# A helical minibinder for a bacterial nucleotidyltransferase domain protein

The starting design was an 80-residue minibinder that laid two helices against a bacterial nucleotidyltransferase domain protein.

Target sequence: MVDEKIIEMVREYLNELISNGLKIKKAYIYGSYARGTATEESDIDLLLIAPEFDEKIDEYLPLIWLSTRKSNYKIEPVPIGEKKFNESESSPLIESVRIEGFEVAA

Starting design: NLKKRKKYYEFFIFMHRKYIKSFKKLLAALEKKKEKTEEDEELIESAEEALAKLKRLLPRDEAELEEVEEEIEEERRRRQ

Modelled complex:
């Protein structure tokens, strides 16, 4: 179970992205925070799913990274397109998120 | 699962390089402005901080990929 402070931090980040026009469809905490092995030095690994990332990912890279400033850059975002996330053959990252990811609703 | 781990680190190296490229473009555009607002200066500072962190992360991912590649080669030798 992910700490409520971490969930709240991620939720605030997602709301900032949404307020800037991104249609975030899903977001998953993965990695050490999802496994319960995180320390205070661990980054929050976060998968972001939005349709804009299928065709326009380069336009959003500064926004998604700079929006981590309020978490003191603790959130490490990975953008994935909605079509790519839904493909029948998934990358190793997407497969691991489906197994151990913790979904955060904005 | 060494091949899956290799693809995992290759993906993160690719993404970190894309982020770095994006921030270098942003900083170059901001440096060309003749009159910078206080907001521009804050953005420059934030982008420089982001770029510094990204430049630290990339070599770590590259080292992890190198270790995985060495394990793949060792496993290949043991199969001979």
């Amino acid at each position: 179970m992910v700490d409520e402070k971490i969930i709240e931090m991620v939720r605030e980040y997602l709301n900032e992205l949404i307020s800037n026009g991104l249609k975030i469809k899903k977001a998953y905490i993965y990695g050490s925070y999802a496994r319960g092995t995180a320390t205070e030095e661990s980054d929050i690994d976060l998968l972001l799913i939005a349709p804009e990332f299928d065709e326009k990912i380069d336009e959003y890279l500064p926004l998604i990274w700079l929006s981590t400033r309020k978490s003191n850059y603790k959130i490490e975002p990975v953008p994935i397109g909605e079509k790519k996330f839904n493909e029948s053959e998934s990358s190793p990252l997407i497969e691991s998120v489906r197994i151990e990811g913790f979904e955060v609703a904005a | 699962n060494l091949k899956k781990r290799k693809k995992y680190y290759e993906f993160f190296i690719f993404m970190h390089r894309k982020y770095i490229k994006s921030f270098k473009k942003l900083l170059a555009a901001l440096e060309k402005k003749k009159e910078k607002t206080e907001e521009d200066e804050e953005l420059i500072e934030s982008a420089e901080e982001a770029l510094a962190k990204l430049k630290r992360l990339l070599p770590r991912d590259e080292a992890e990929l190198e270790e995985v590649e060495e394990e793949i080669e060792e496993e290949r030798r043991r199969r001979q």

The binder's first helix ran from target P92 and L93, across the strand bearing E76, V78 and P79, to the target helix carrying L61, P62 and W65. Its second helix also covered target W65 and reached R69 and Y73. All structures and effects on binding described here came from computational prediction, not from experiment.

## The strand at E76 and the helix around W65

Step 1 changed H to K at position 16 in the binder's first helix, where the histidine had formed a hydrogen bond with target E76. The variant came out far ahead in the prediction and became the best design so far. Lysine made a salt bridge with E76, probably benefiting from a full positive charge, which histidine mostly lacks at neutral pH. The gain came despite the loss of some contacts elsewhere, including binder F12 with target V78.

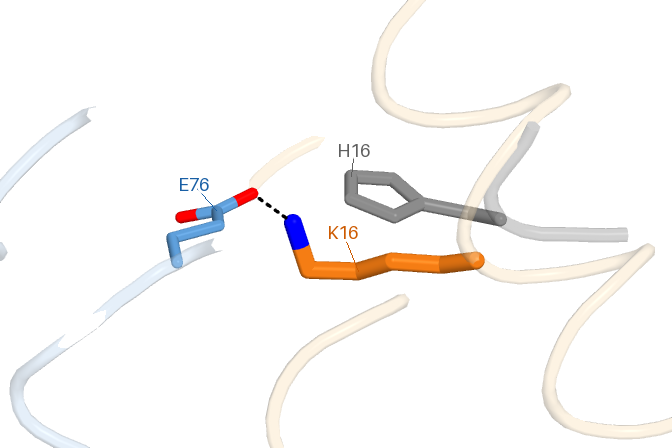
H to K at position 16 beside target E76, with the old side chain in gray, the new one in orange and the target's residues in blue. In every panel, a dashed line is a polar contact in that particular model; the text follows the consensus of the predictions, so the two can differ.

Step 2 changed A to T at position 50, a second-helix site that only grazed target W65 and L66. This was expected to hurt greatly and was not kept. The binder could no longer be placed reliably, so contacts offered no explanation, though a branched, polar side chain may fit less easily there than alanine.

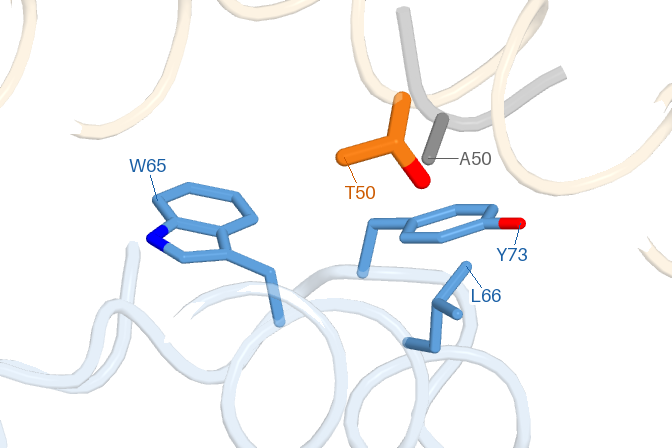
A to T at position 50, with target W65, L66 and Y73.

Step 3 combined S to V at position 22, L to V at position 26 and L to V at position 54. The original residues had rested on target L61 and P62, on P62, and on W65, respectively. The combination fell far behind in the prediction and was discarded. It gave no dependable binding arrangement, and the loss could not be assigned to any one valine.

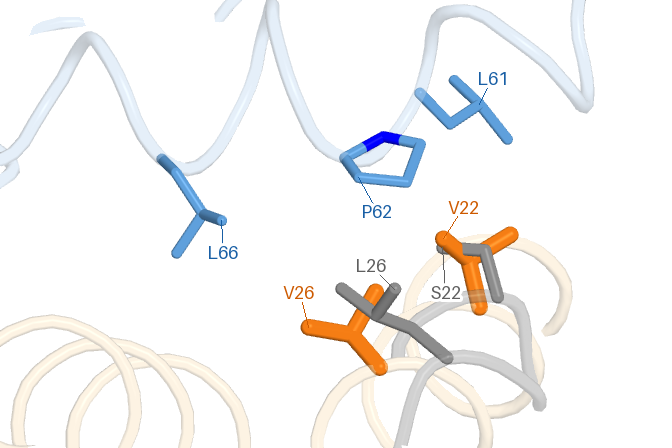
S to V at position 22 and L to V at position 26, with target L61, P62 and L66.

Step 4 made only the L to V mutation at position 54, shortening a side chain that lay against target W65. It too came out far behind in the prediction and was dropped. This mutation was therefore enough to leave the binder's placement uncertain, perhaps because valine could not match leucine's fit against the broad tryptophan ring.

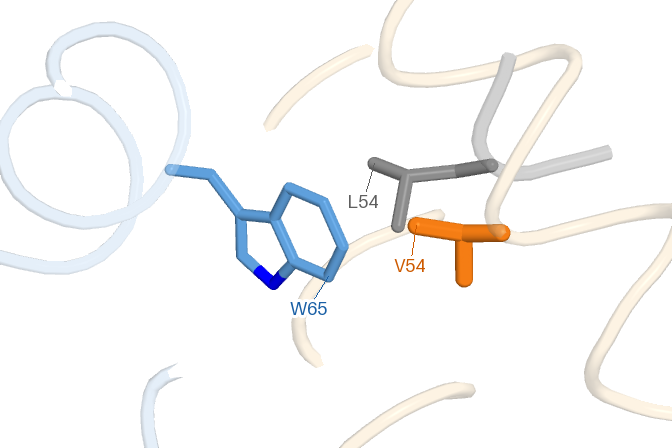
L to V at position 54, next to target W65.

## R69 and the neighbouring surface

Step 5 changed S to D at position 46 in the second helix, where serine had hydrogen-bonded to target R69. The mutation was expected to help, and it joined K16 in the best design so far. Aspartate lay against the arginine and formed a salt bridge with it. As in step 1, the likely benefit was giving a charged target residue an oppositely charged partner.

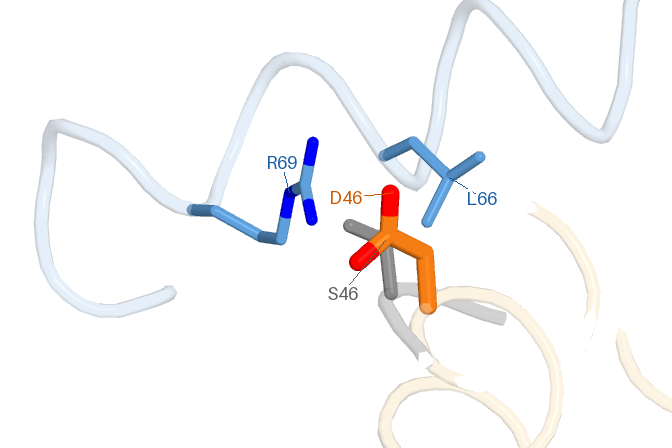
S to D at position 46, with target L66 and R69.

Step 6 repeated A to T at position 50 on this updated design, in which the alanine still brushed target W65 and L66. Again the variant came out far behind in the prediction and was rejected. No trustworthy pose emerged, so the nearby binder D46 had not made threonine acceptable.

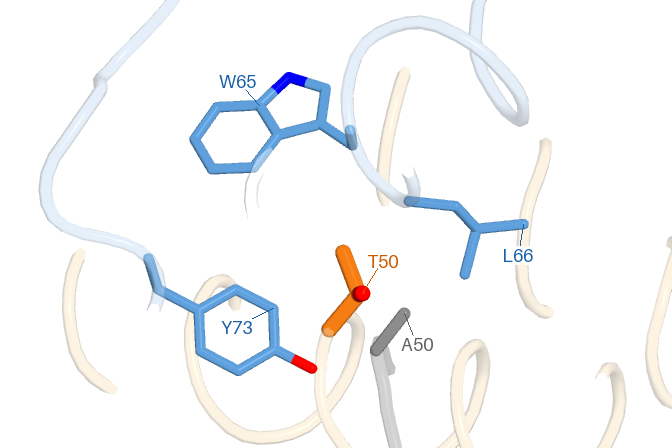
A to T at position 50, shown among target W65, L66 and Y73.

## The acidic residues E76 and D58

Step 7 brought together K to L at position 16, Y to F at position 19 and E to L at position 41. Binder K16 had paired with target E76, while binder E41 had no lasting contact. Binder Y19 had touched target L61, I64 and W65 and hydrogen-bonded to the P77 backbone. The set was expected to hurt greatly and was not adopted. L16 found no steady partner, and F19 kept the packing without the hydrogen bond. Although binder R60 now paired with target E76, losing the lysine was a plausible cause, which this step could not isolate.

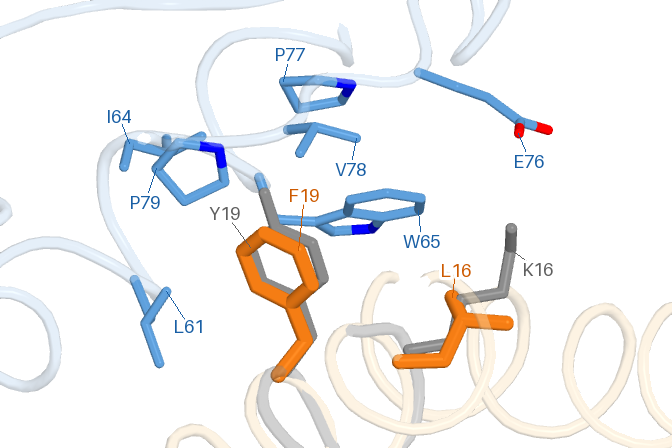
Y to F at position 19 and K to L at position 16, with target L61, I64, W65 and E76 through P79.

Step 8 changed K to D at position 16, reversing the charge of the residue paired with target E76. The prediction put it far behind, and lysine stayed. Aspartate made no stable contact, and a new one between binder K4 and target P92 did not compensate. Taken together, the histidine, leucine and aspartate variants suggested that this position needed a positive charge within reach of E76.

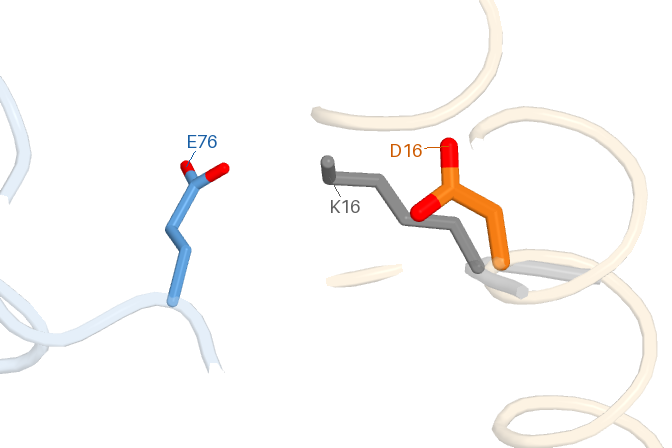
K to D at position 16, near target E76.

Step 9 changed K to R at position 18, where lysine had formed a salt bridge with target D58 and leaned on L61. The prediction was essentially level, and the mutation was not carried forward. Arginine preserved both interactions, while binder L26 gained contact with target P62. Either long, positive side chain apparently served.

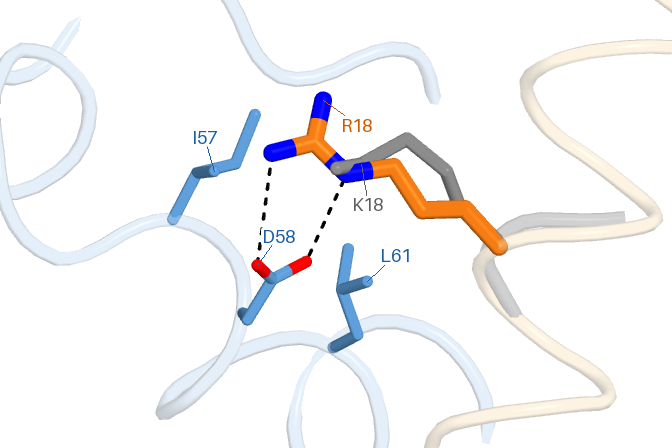
K to R at position 18, with target I57, D58 and L61.

## The hydrophobic surface from W65 to L93

Step 10 changed L to Y at position 54, enlarging the residue that sat against target W65. A large loss was predicted, and leucine was retained. The variant had no reliable pose to inspect. Since both smaller valine and larger tyrosine had fared badly, the site seemed to select for leucine's size and shape.

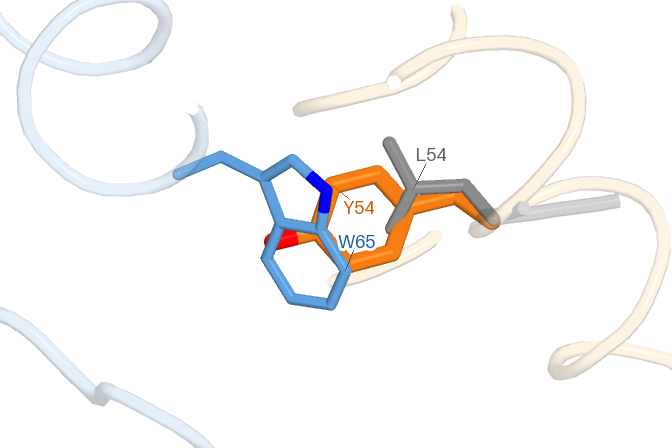
L to Y at position 54 beside target W65, with the variant overlaid on the earlier design's pose.

Step 11 combined Y to T at position 8, K to R at position 18 and Y to F at position 19. Binder Y8 had touched target L93, and binder K18 had engaged D58 and L61. Binder Y19 had contacted target L61, I64, W65 and the P77 backbone. The trio came out ahead in the prediction and became the best design so far.

T8 and R18 kept their predecessors' partners, while F19 gave up the hydrogen bond and added packing against target P79. Binder K4, F11 and F12 also gained contacts with target P92, I80 and L93, respectively. The first helix may have settled more closely onto the nonpolar surface. No single mutation could be credited, although R18 alone had made little difference.

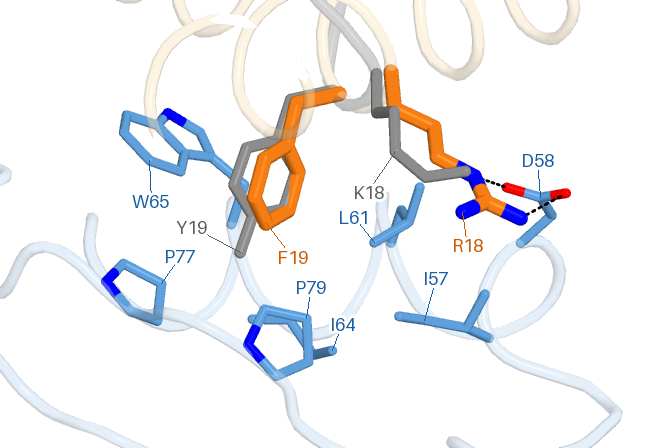
Y to F at position 19 and K to R at position 18, with target residues including D58, L61, W65 and P79.

Step 12 changed R to N at position 79, near the binder's C terminus and without a regular target partner. The prediction hardly moved, and arginine remained. Asparagine made no steady contact either, as would be expected outside the interface.

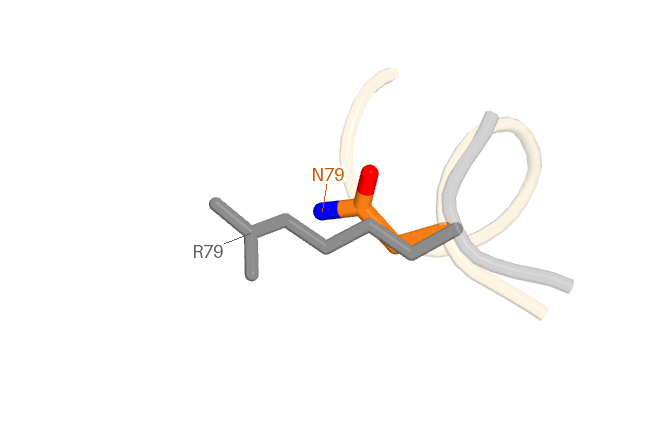
R to N at position 79, with no target residue near enough to draw.

Step 13 changed F to L at position 12, whose ring had lain against target Y30, V78 and L93. The variant came out about even in the prediction and was not kept. Leucine only skimmed the same residues, suggesting that close packing at this position added little.

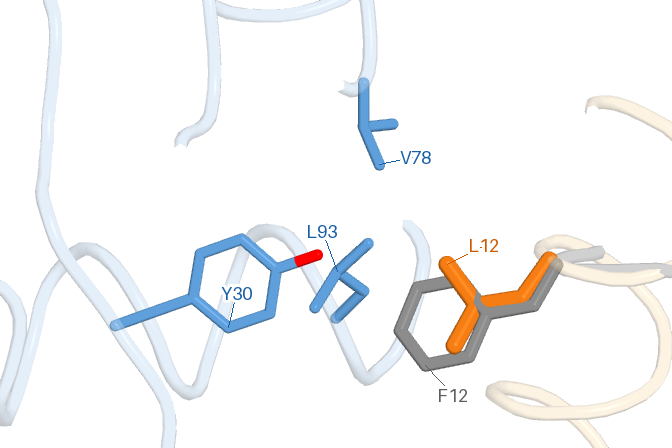
F to L at position 12, with target Y30, V78 and L93.

Step 14 joined K to E at position 7, S to A at position 22 and A to T at position 50. Binder K7 had rested on target P92 and binder S22 on L61 and P62, while A50 had lightly touched target W65, L66 and Y73. The combination was expected to hurt and was set aside. E7 and A22 kept the existing contacts, and this time T50 could be placed, packing against target W65 and Y73 and hydrogen-bonding to Y73. These added contacts did not explain the decline.

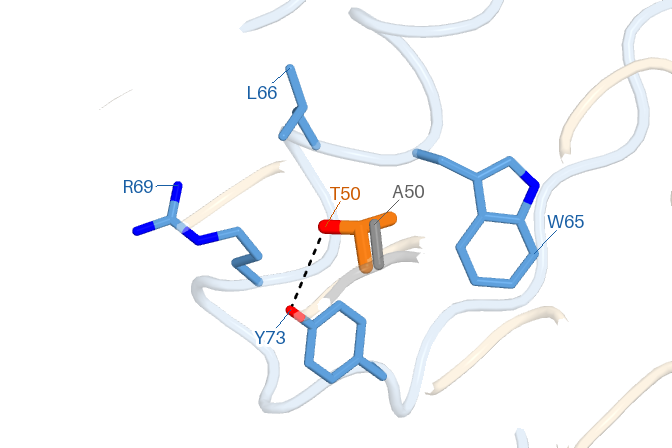
A to T at position 50, with target W65, L66, R69 and Y73.

Step 15 changed F to V at position 11, F to R at position 23 and L to M at position 54. Binder F11 had covered target V78, I80 and L93, binder F23 had covered P62, W65 and L66, and binder L54 had adjoined W65. The design fell far behind in the prediction and was discarded. Its placement was uncertain. Shrinking one hydrophobic anchor and putting a charge on another probably contributed, but the three effects could not be separated.

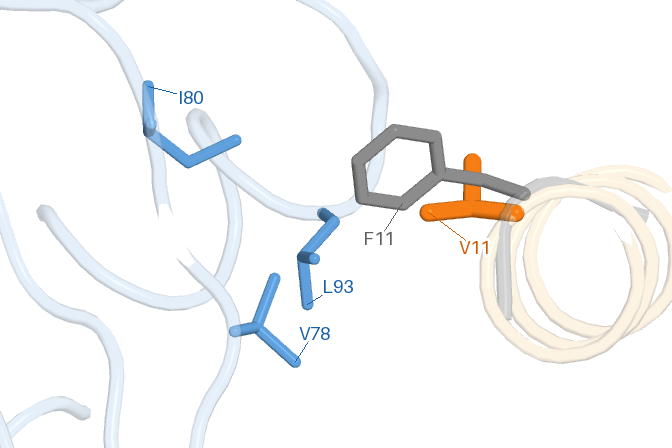
F to V at position 11 with target V78, I80 and L93, the variant being overlaid on the earlier design's pose.

## P62, P92 and the margins of the interface

Step 16 isolated S to A at position 22, where serine lay against target L61 and P62. It was expected neither to help nor to hurt, so serine stayed. Alanine touched the same residues, implying that the hydroxyl was dispensable.

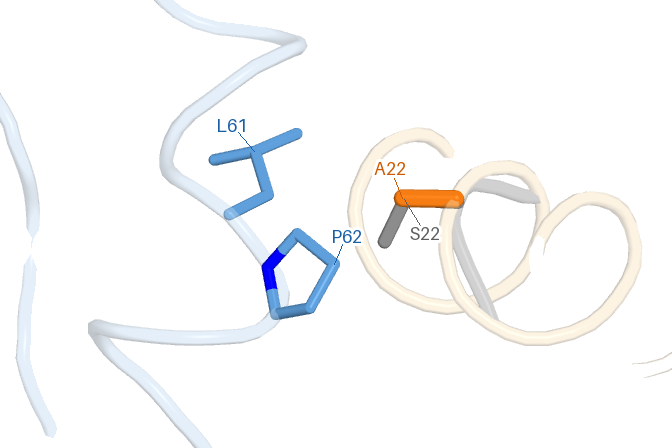
S to A at position 22, with target L61 and P62.

Step 17 isolated K to E at position 7, beside target P92. The prediction was again about level, and lysine was retained. Glutamate kept the contact, which presumably relied on the side chain's carbon atoms more than its charge. Steps 16 and 17 thus pointed to T50 as the likely liability in step 14, though a combined effect remained possible.

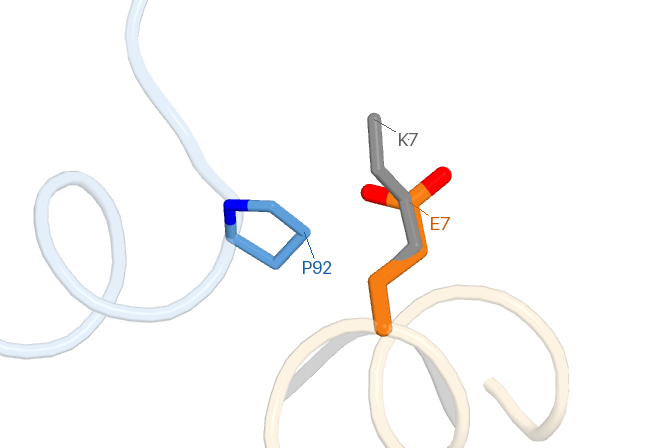
K to E at position 7, next to target P92.

Step 18 changed E to A at position 73 of the binder, a second-helix site with no persistent target contact. No appreciable change was predicted, and the mutation was not adopted. Alanine likewise had no steady partner, which probably accounted for the indifference.

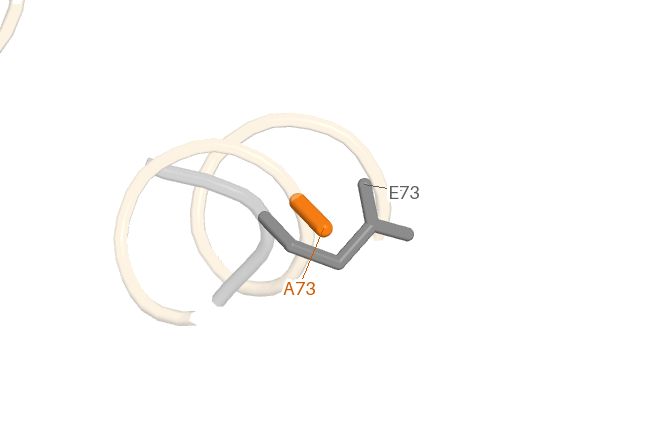
E to A at binder position 73, with no target residue within drawing distance.

Step 19 combined F to Y at position 19, L to S at position 26 and R to H at position 60. Binder F19 had packed against target L61, I64, W65 and P79, and binder L26 had grazed P62. Binder R60 had formed salt bridges with target D43 and E76. The variant came out behind in the prediction and was not kept.

Y19 regained the hydrogen bond to the target P77 backbone but lost P79, S26 touched target P62, and H60 held neither salt bridge. Among other shifts, binder T8 lost target L93 and binder E49 stopped packing against target Y73. The missing charge pairs or the altered packing could each have been responsible.

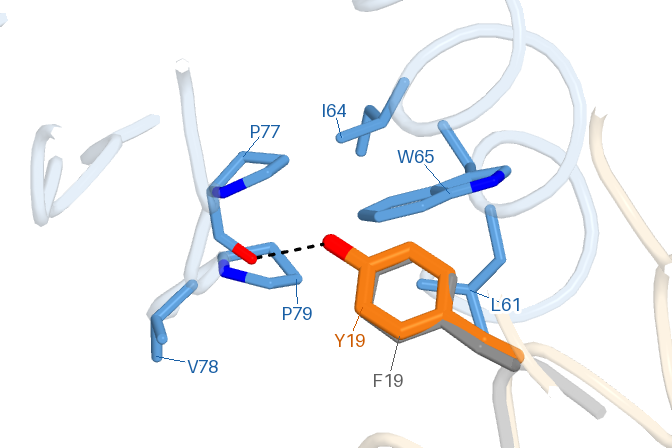
F to Y at position 19, with target L61, I64, W65 and P77 through P79.

## The interface as a whole

The best design overall was that of step 11, which came out far ahead of the start in the prediction and had a confidently modelled interface. It carried the new residues T8, K16, R18, F19 and D46.

Final design: NLKKRKKTYEFFIFMKRRFIKSFKKLLAALEKKKEKTEEDEELIEDAEEALAKLKRLLPRDEAELEEVEEEIEEERRRRQ

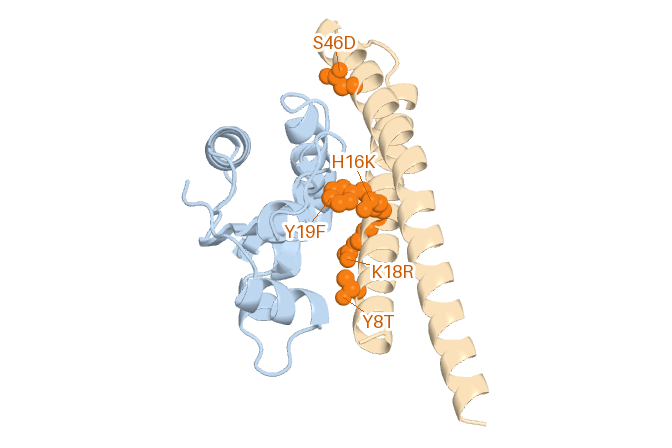
The final complex, with the target in pale blue, the binder in pale orange and side chains that differ from the start as orange spheres.

The predictions favored a hydrophobic core bordered by complementary charges. Binder F11 covered target V78, I80 and L93, while binder F19, F23, L54 and L57 gathered around target W65. Leucine was preferred at position 54, whereas support for those phenylalanines came only from contacts and combined mutations. Around the core, the clearest preferences were a positive residue at binder position 16 for target E76 and a negative one at position 46 for target R69. Lysine or arginine at position 18 suited target D58, and arginine at position 60 may have helped with target D43 and E76.

Binder positions 7, 12, 22, 73 and 79 tolerated the single mutations tried. The predictions argued against removing the positive charge at position 16, putting valine or tyrosine at position 54, and replacing the small alanine at position 50 with threonine, even where that added contacts.